Client: How does a nanobody grip a site where greasy side chains lie among charged ones? My target is an SCP2 domain-containing protein from Actinomycetes, possibly a single domain of it.

Target sequence: MASLEQCRAAAEQLAARLRGDPATDKEPPDPDLIAAARVDRTLSCRLTDLGGFLSARLRDGALENITARAGEPPNPRADIRLAMTGDDLLRLADGSLALAAAMASGRVRVNASFKDLLRLRTLL

Starting nanobody: QVQLQESGGGLVQAGGSLRLSCAASGRTSGIYATGWFRKAPGKEREFVAAINWRVDIIYYADSVKGRFAFSRDNAKNTVYLQMNSLKPEDTAVYYCVALVLYRTSSGKYKMPDYWGQGTQVTVSS

A model of the two together, with the target as the first chain:
């Protein structure tokens, strides 16, 4: 079972990958992805097996200000609200679980406006 | 690969009601979210209501809460928007939209959005 600090560290790993992805290769950014990366949204991620949550900010394609706290996310609610197990967050961070597959299977649950779901396409 | 067919628009007096329908066809098994947007002249498209099928939560814009009710008939791949206590400000073209999450033959995932042609709702004072 993952700890809250392990989950915070895993989120920092994910954030670092978003910042440091090689500009090389493979697929050029979709114009819709570029537009989505310019928005400023709050996120929370409830860790369903730990009694805690992460908070972060998605701005300009970067995940910032990651914090971890016990309990439930406070009001006002984040713009984008995720739920997953701590272990699955670790699997996302180490690459053994792809985000899109987890969304499709329901392992990662995403509670967000329709527009914010479109914006999340940048992470798939 | 998903087609959406809206129906049920029309002209109604203020205070009246209409029910919009949106029938989905094609590759519907991957639909992640289905909803309604509206576009009035001189305004940007505005979110109205949607369901996120994975969390089974229905969302409403504040401007329509308590007046509009979203419902579904999964056997018919159809969602509905019951619009009550209509106001002239609700006049718009209403679009059904679906967000689809599907796996390509190469194993990658895509999340395209599909839009219907729209149905006109006109609320006279």
């Amino acid at each position: 079972m993952a700890s809250l600090e392990q989950c915070r560290a895993a989120a920092e790993q994910l954030a670092a990958r978003l910042r440091g992805d090689p500009a090389t290769d493979k697929e050029p950014p979709d114009p819709d992805l570029i537009a989505a990366a310019r928005v400023d949204r709050t996120l929370s991620c409830r860790l369903t097996d730990l009694g805690g949550f992460l908070s972060a900010r998605l701005r300009d394609g970067a995940l910032e200000n990651i914090t971890a706290r016990a309990g439930e996310p406070p009001n006002p609610r984040a713009d984008i609200r995720l739920a997953m197990t701590g272990d699955d967050l670790l699997r996302l961070a180490d690459g053994s679980l792809a985000l899109a597959a987890a969304m499709a299977s329901g392992r990662v649950r995403v509670n967000a406006s329709f527009k914010d779901l479109l914006r999340l396409r940048t992470l798939l | 690969q998903v087609q959406l067919q809206e129906s049920g628009g029309g002209l109604v007096q203020a205070g009246g009601s209409l029910r919009l329908s949106c029938a989905a066809s094609g590759r519907t098994s991957g639909i992640y979210a289905t909803g309604w947007f509206r576009k009035a002249p001189g305004k940007e498209r505005e979110f109205v209501a949607a369901i996120n099928w994975r969390v089974d939560i229905i969302y409403y814009a504040d401007s329509v809460k308590g007046r509009f009710a979203f419902s579904r008939d999964n056997a018919k791949n159809t969602v509905y928007l019951q619009m009550n206590s209509l106001k002239p400000e609700d006049t718009a073209v209403y679009y059904c939209v679906a967000l689809v999450l599907y796996r390509t033959s190469s194993g990658k995932y895509k999340m395209p959005d599909y839009w219907g042609q729209g149905t006109q709702v006109t609320v006279s004072s």

Consultant: It has to cover nonpolar surface without stranding charges away from water. Every structure and outcome here is a computed prediction, with no measurement behind it. Numbering runs sequentially along each chain, following no antibody scheme, and all mutations are in the binder. The reference is the best design so far.

Client: Take glycine 35 to histidine, alanine 98 to proline and leucine 101 to tryptophan. The first two positions graze target Phe114, while Leu101 in CDR3 rests on target Met103 and Ala104. Is the combination enhancing, neutral or detrimental?

Consultant: Strongly detrimental, by prediction, with no reliable binding pose. Added bulk or a backbone constrained by proline could be responsible, but the effects cannot be separated.

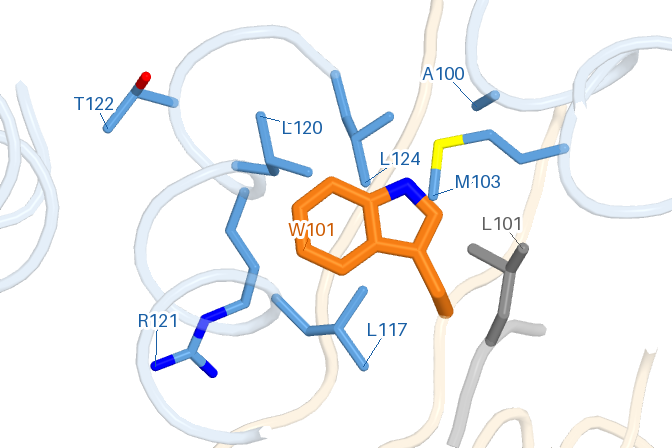
Leucine 101 to tryptophan, overlaid on the reference pose near target Met103, Leu117 and Arg121, with the old side chain gray, the new one orange and target residues blue. Dashes in these pictures mark polar contacts in a single prediction; the discussion ignores those that don't recur across predictions.

Client: Consider alanine 50 to lysine, arginine 54 to glycine and leucine 99 to glutamine. In CDR2, Ala50 touches target Phe114 and the Arg54 backbone hydrogen-bonds to target Arg109. In CDR3, Leu99 meets target Phe114, Leu117 and Leu118. Does affinity go up or down?

Consultant: Predicted affinity goes far down, and no convincing complex emerges. Putting charged and polar groups against an oily patch is a plausible cause, though the glycine may contribute.

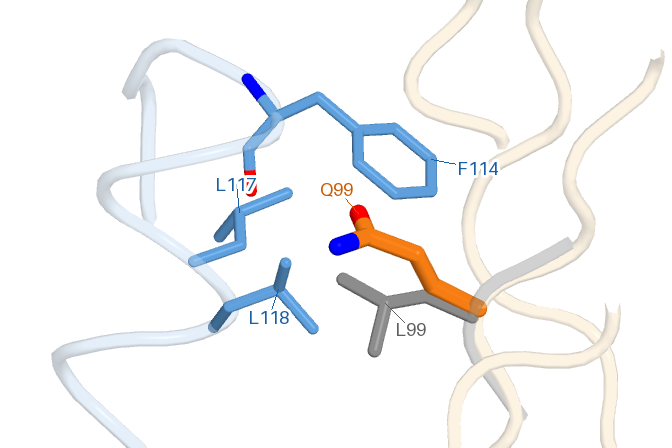
Leucine 99 to glutamine, overlaid on the reference pose beside target Phe114, Leu117 and Leu118.

Client: Met111 in CDR3 lies against target Arg121 and Leu124, its backbone hydrogen-bonded to that arginine. After methionine 111 to arginine, does binding go down?

Consultant: Yes, modelled binding falls sharply, leaving the pose uncertain. The new positive charge probably repels target Arg121. The starting design remains the reference.

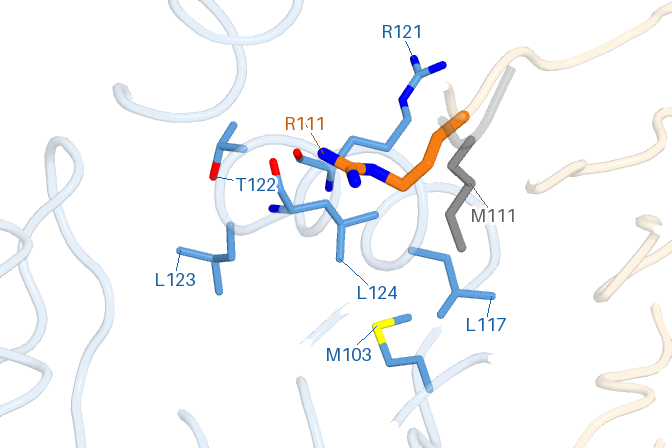
Methionine 111 to arginine, overlaid on the reference pose near target Met103, Arg121 and Leu124.

Client: Tyr109 in CDR3 covers target Ala100, Ala101 and Ala104. Is tyrosine 109 to tryptophan likely to reinforce the interaction?

Consultant: Yes, it is predicted to be reinforced, and this variant becomes the reference. Tryptophan covers the same alanines, whose small side chains presumably leave room on the helix for a broader ring. Elsewhere, binder Lys108 gains a salt bridge to target Asp25, and binder Met111 reaches target Met103.

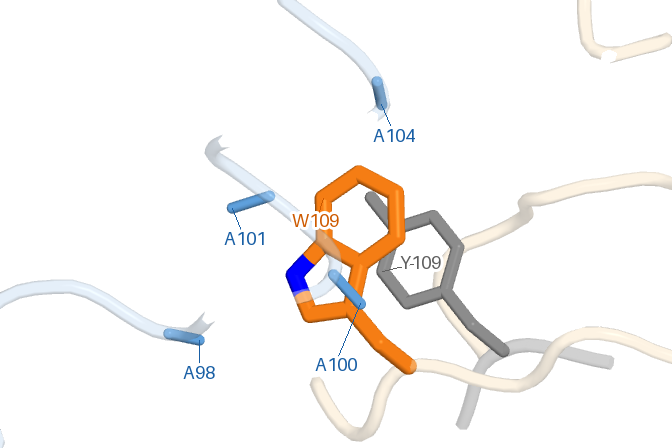
Tyrosine 109 to tryptophan, with target Ala98, Ala100, Ala101 and Ala104.

Client: Asp113 in CDR3 forms a salt bridge with target Arg121. Is aspartate 113 to asparagine an improvement on the reference?

Consultant: No, the two are computed to be roughly equal, so aspartate stays. A hydrogen bond replaces the salt bridge, suggesting that a neutral polar partner suffices. Binder Phe37 picks up target Leu33, while binder Met111 leaves target Met103.

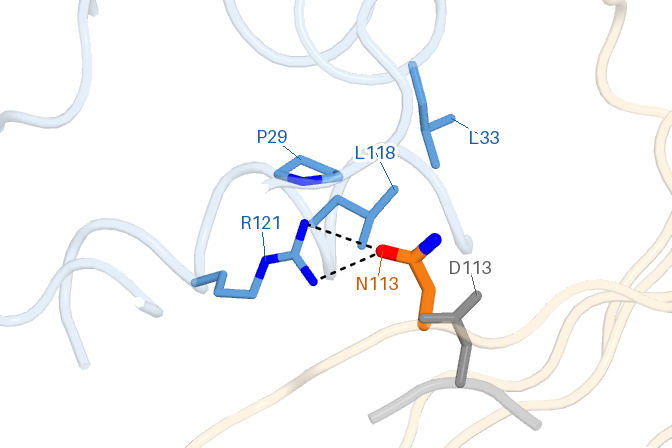
Aspartate 113 to asparagine, with target Pro29, Leu33, Leu118 and Arg121.

Client: In the current reference, Val55 of CDR2 touches target Asn111. How would you classify valine 55 to isoleucine?

Consultant: Strongly enhancing in the prediction, and it is carried forward. Isoleucine spans target Arg109 and Asn111, so its extra carbon probably improves the fit along that strand. The gain comes even though binder Tyr59 loses target Ala112 and Ser113, and binder Lys108 loses its salt bridge.

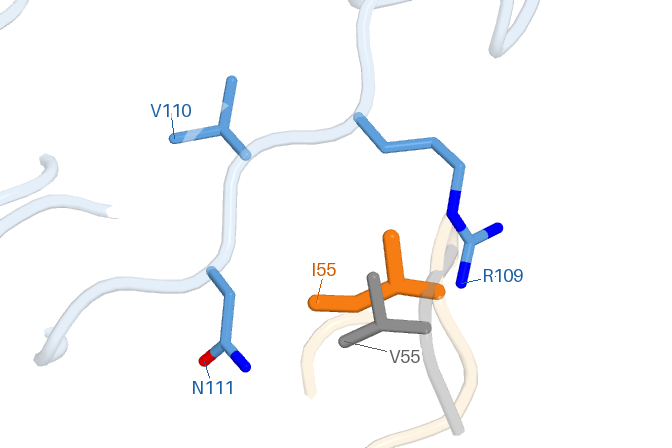
Valine 55 to isoleucine, with target Arg109, Val110 and Asn111.

Client: Binder Asp113 still pairs with target Arg121. On this new reference, does aspartate 113 to asparagine push affinity up or down?

Consultant: Neither direction, it seems from the prediction, and the reference stands. Asparagine hydrogen-bonds to target Asp30 and Arg121 and touches target Leu118, which may simply offset the lost charge pairing.

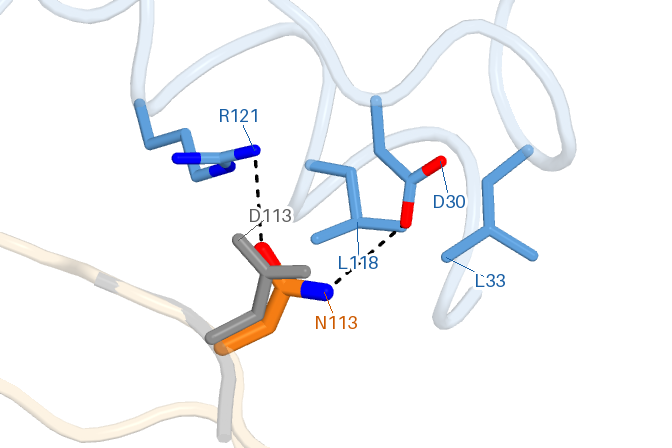
Aspartate 113 to asparagine, with target Asp30, Leu33, Leu118 and Arg121.

Client: Binder Leu99 nestles among target Phe114, Leu117 and Leu118. Does binding drop with leucine 99 to phenylalanine?

Consultant: Yes, predicted binding drops steeply. The ring keeps target Phe114 and Leu118 but trades Leu117 for Arg121. Both side chains are hydrophobic, so shape seems to matter here.

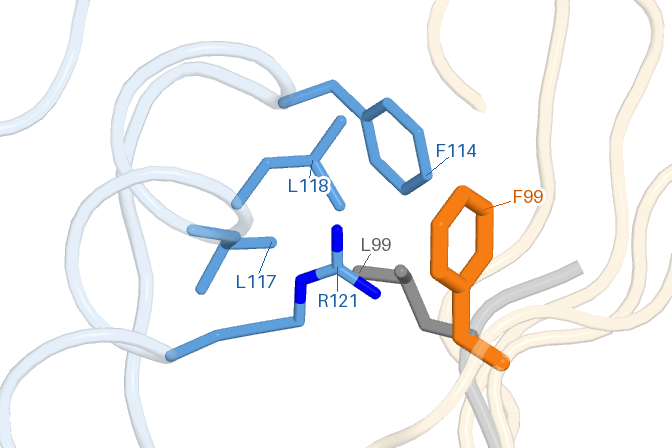
Leucine 99 to phenylalanine, with target Phe114, Leu117, Leu118 and Arg121.

Client: Thr34 in CDR1 hardly reaches target Phe114. Would threonine 34 to phenylalanine reinforce the interaction?

Consultant: No, it is expected to be badly undermined. The new ring makes just as little contact. Binder Phe47 loses target Phe114, although binder Tyr59 regains target Ala112 and Ser113. The harm may be indirect, through disturbed packing within the nanobody.

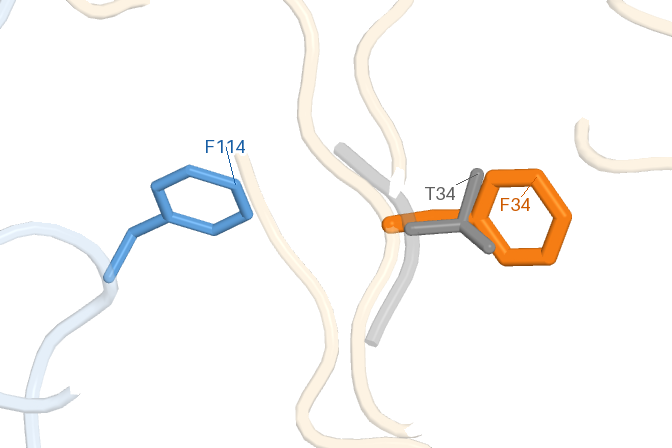
Threonine 34 to phenylalanine, with target Phe114.

Client: Now alanine 33 to valine, lysine 108 to tyrosine and methionine 111 to glutamine. Ala33 in CDR1 touches target Phe114, Lys108 has no stable partner, and Met111 lies against target Arg121 and Leu124. Is this variant an improvement?

Consultant: No, it is a large predicted step backward, without a trustworthy pose. Valine might crowd target Phe114, and glutamine might replace methionine's nonpolar surface poorly, but no single mutation can be blamed.

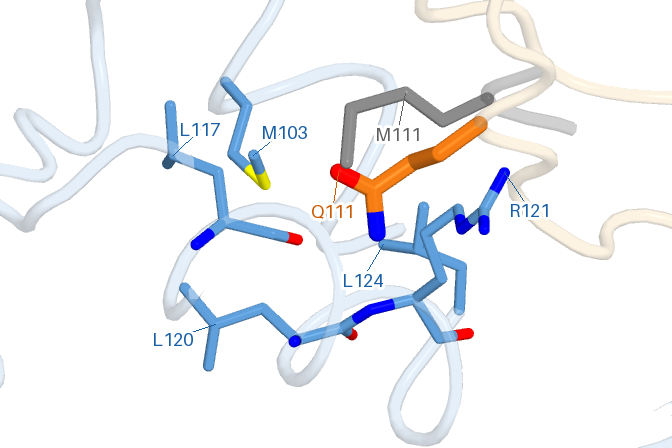
Methionine 111 to glutamine, overlaid on the reference pose near target Met103, Arg121 and Leu124.

Client: Take tyrosine 59 to glutamine, leucine 101 to isoleucine and proline 112 to glutamate. Tyr59 in CDR2 hydrogen-bonds to target Asn111 and touches target Ala112. In CDR3, Leu101 rests on target Met103 and Ala104, and Pro112 brushes target Arg121. Enhancing, neutral or detrimental?

Consultant: Enhancing, as modelled, and all three enter the reference. Gln59 hydrogen-bonds to the target backbone at Ala112 and Phe114, Ile101 adds target Ala100, and Glu112 stays marginal. Binder Phe37, Phe47 and Arg54 gain target Leu118, Lys115 and Gly106, respectively. Binder Asn52 and Met111 lose their hydrogen bonds, and binder Trp109 leaves target Ala100. Backbone bonding and wider packing may explain the gain, but the credit belongs to the set.

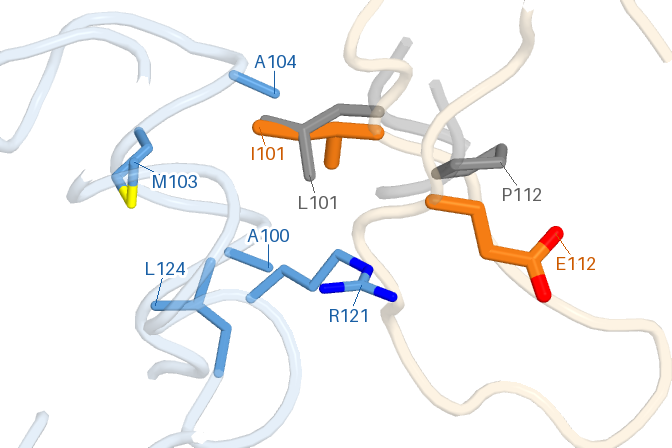
Leucine 101 to isoleucine and proline 112 to glutamate, with target Ala100, Met103, Ala104, Arg121 and Leu124.

Client: Consider tyrosine 32 to serine, isoleucine 57 to methionine and valine 97 to alanine. Tyr32 in CDR1 contacts target Met103 and Leu117, Ile57 in CDR2 skims target Asn111, and Val97 in CDR3 meets target Phe114. Which way does affinity move?

Consultant: Far down, by prediction. Ser32 has no lasting contact, Met57 settles against target Asn111, and Ala97 still meets target Phe114. Binder Asn52 and Trp109 recover contacts, but binder Phe37 and Phe47 lose target Lys115, and Phe37 also loses target Leu118. Removing the tyrosine ring is one plausible contributor.

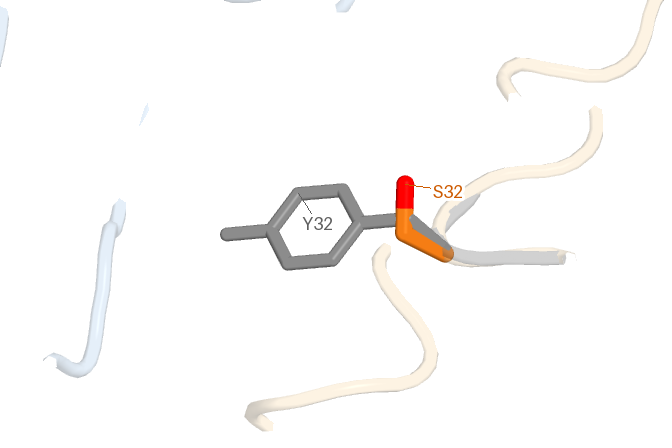
Tyrosine 32 to serine, with the reference binder overlaid on the variant's pose and no target residue near enough to draw.

Client: With tyrosine 32 to valine alone, replacing the ring that touches target Met103 and Leu117, does binding go down?

Consultant: Yes, computed binding goes down. Valine only grazes target Ala104. Binder Leu99 loses target Phe114 and binder Arg54 loses target Gly106, despite gains at binder Asn52 and Met111. Like serine, valine appears too short to stand in for the ring.

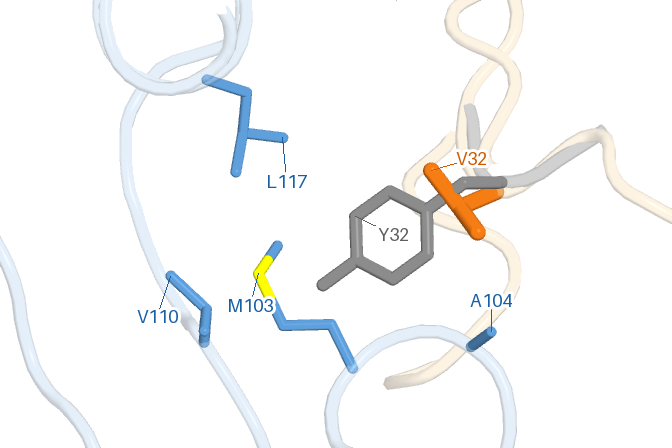
Tyrosine 32 to valine, with target Met103, Ala104, Val110 and Leu117.

Client: Binder Ile55 spans target Arg109 and Asn111. Is isoleucine 55 to histidine likely to reinforce the interaction?

Consultant: No, it is predicted to undermine it. Histidine keeps target Arg109 and hydrogen-bonds to the backbone of target Val110, but gives up Asn111. New contacts elsewhere, including a salt bridge from binder Arg45 to target Asp30, do not compensate. The strand seems to prefer an aliphatic side chain long enough to span both residues.

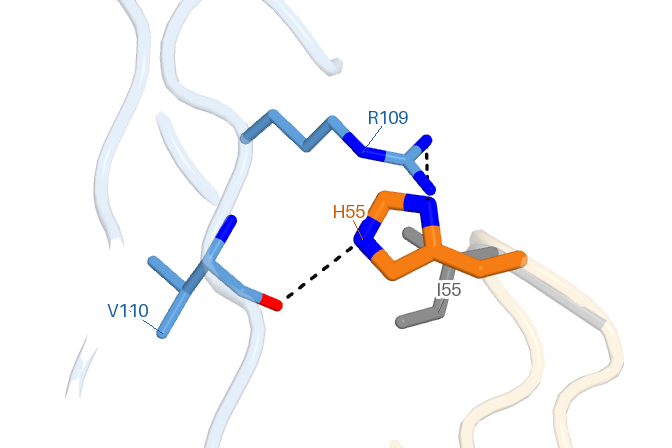
Isoleucine 55 to histidine, with the reference binder overlaid on the variant's pose beside target Arg109 and Val110.

Client: Binder Val97 sits against target Phe114. Does valine 97 to glutamine improve on the reference?

Consultant: No, it is a predicted step backward. Glutamine reaches target Phe114 and Leu118, but binder Phe37 loses that leucine, and both it and binder Phe47 lose target Lys115. A longer, polar side chain may unsettle this framework packing.

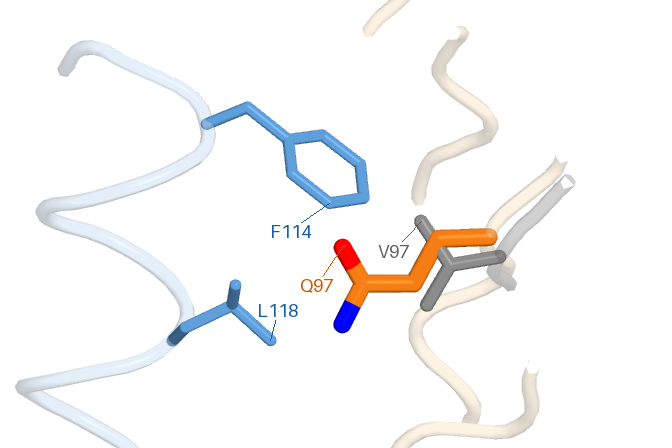
Valine 97 to glutamine, with target Phe114 and Leu118.

Client: Which design comes out best overall?

Consultant: The one combining tyrosine 109 to tryptophan, valine 55 to isoleucine, tyrosine 59 to glutamine, leucine 101 to isoleucine and proline 112 to glutamate. It is predicted to be far better than the start, with a confidently modelled interface.

Its sequence is: QVQLQESGGGLVQAGGSLRLSCAASGRTSGIYATGWFRKAPGKEREFVAAINWRIDIIQYADSVKGRFAFSRDNAKNTVYLQMNSLKPEDTAVYYCVALVIYRTSSGKWKMEDYWGQGTQVTVSS

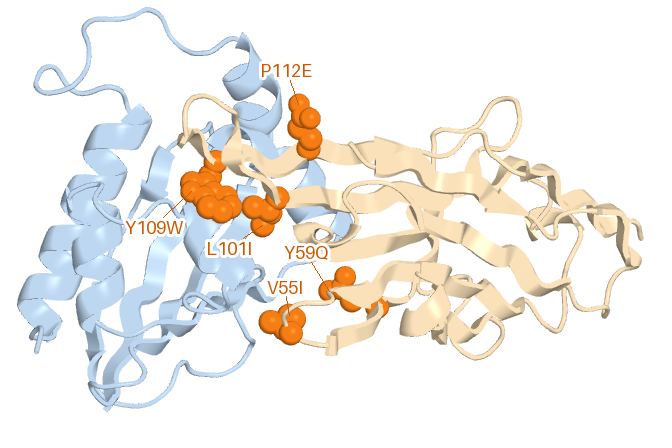
The whole final complex, with the target pale blue, the binder pale orange and side chains that differ from the start as orange spheres.

Client: What does this target want from a binder?

Consultant: The predictions favor a nonpolar cradle for target Phe114, built from binder Ala33, Phe37, Phe47, Ala50, Val97 and Leu99. Along the target's alanine-rich helix, they favor large aromatics at binder positions 32 and 109, with an aliphatic residue at 101. Binder Ile55 suits the strand, and binder Gln59 bonds to the adjoining backbone, though its benefit is never isolated. Beside target Arg121, they favor binder Met111 and either aspartate or asparagine at 113.

On the binder, they disfavor arginine at 111, phenylalanine at 34 or 99, a short side chain at 32, histidine at 55 and glutamine at 97.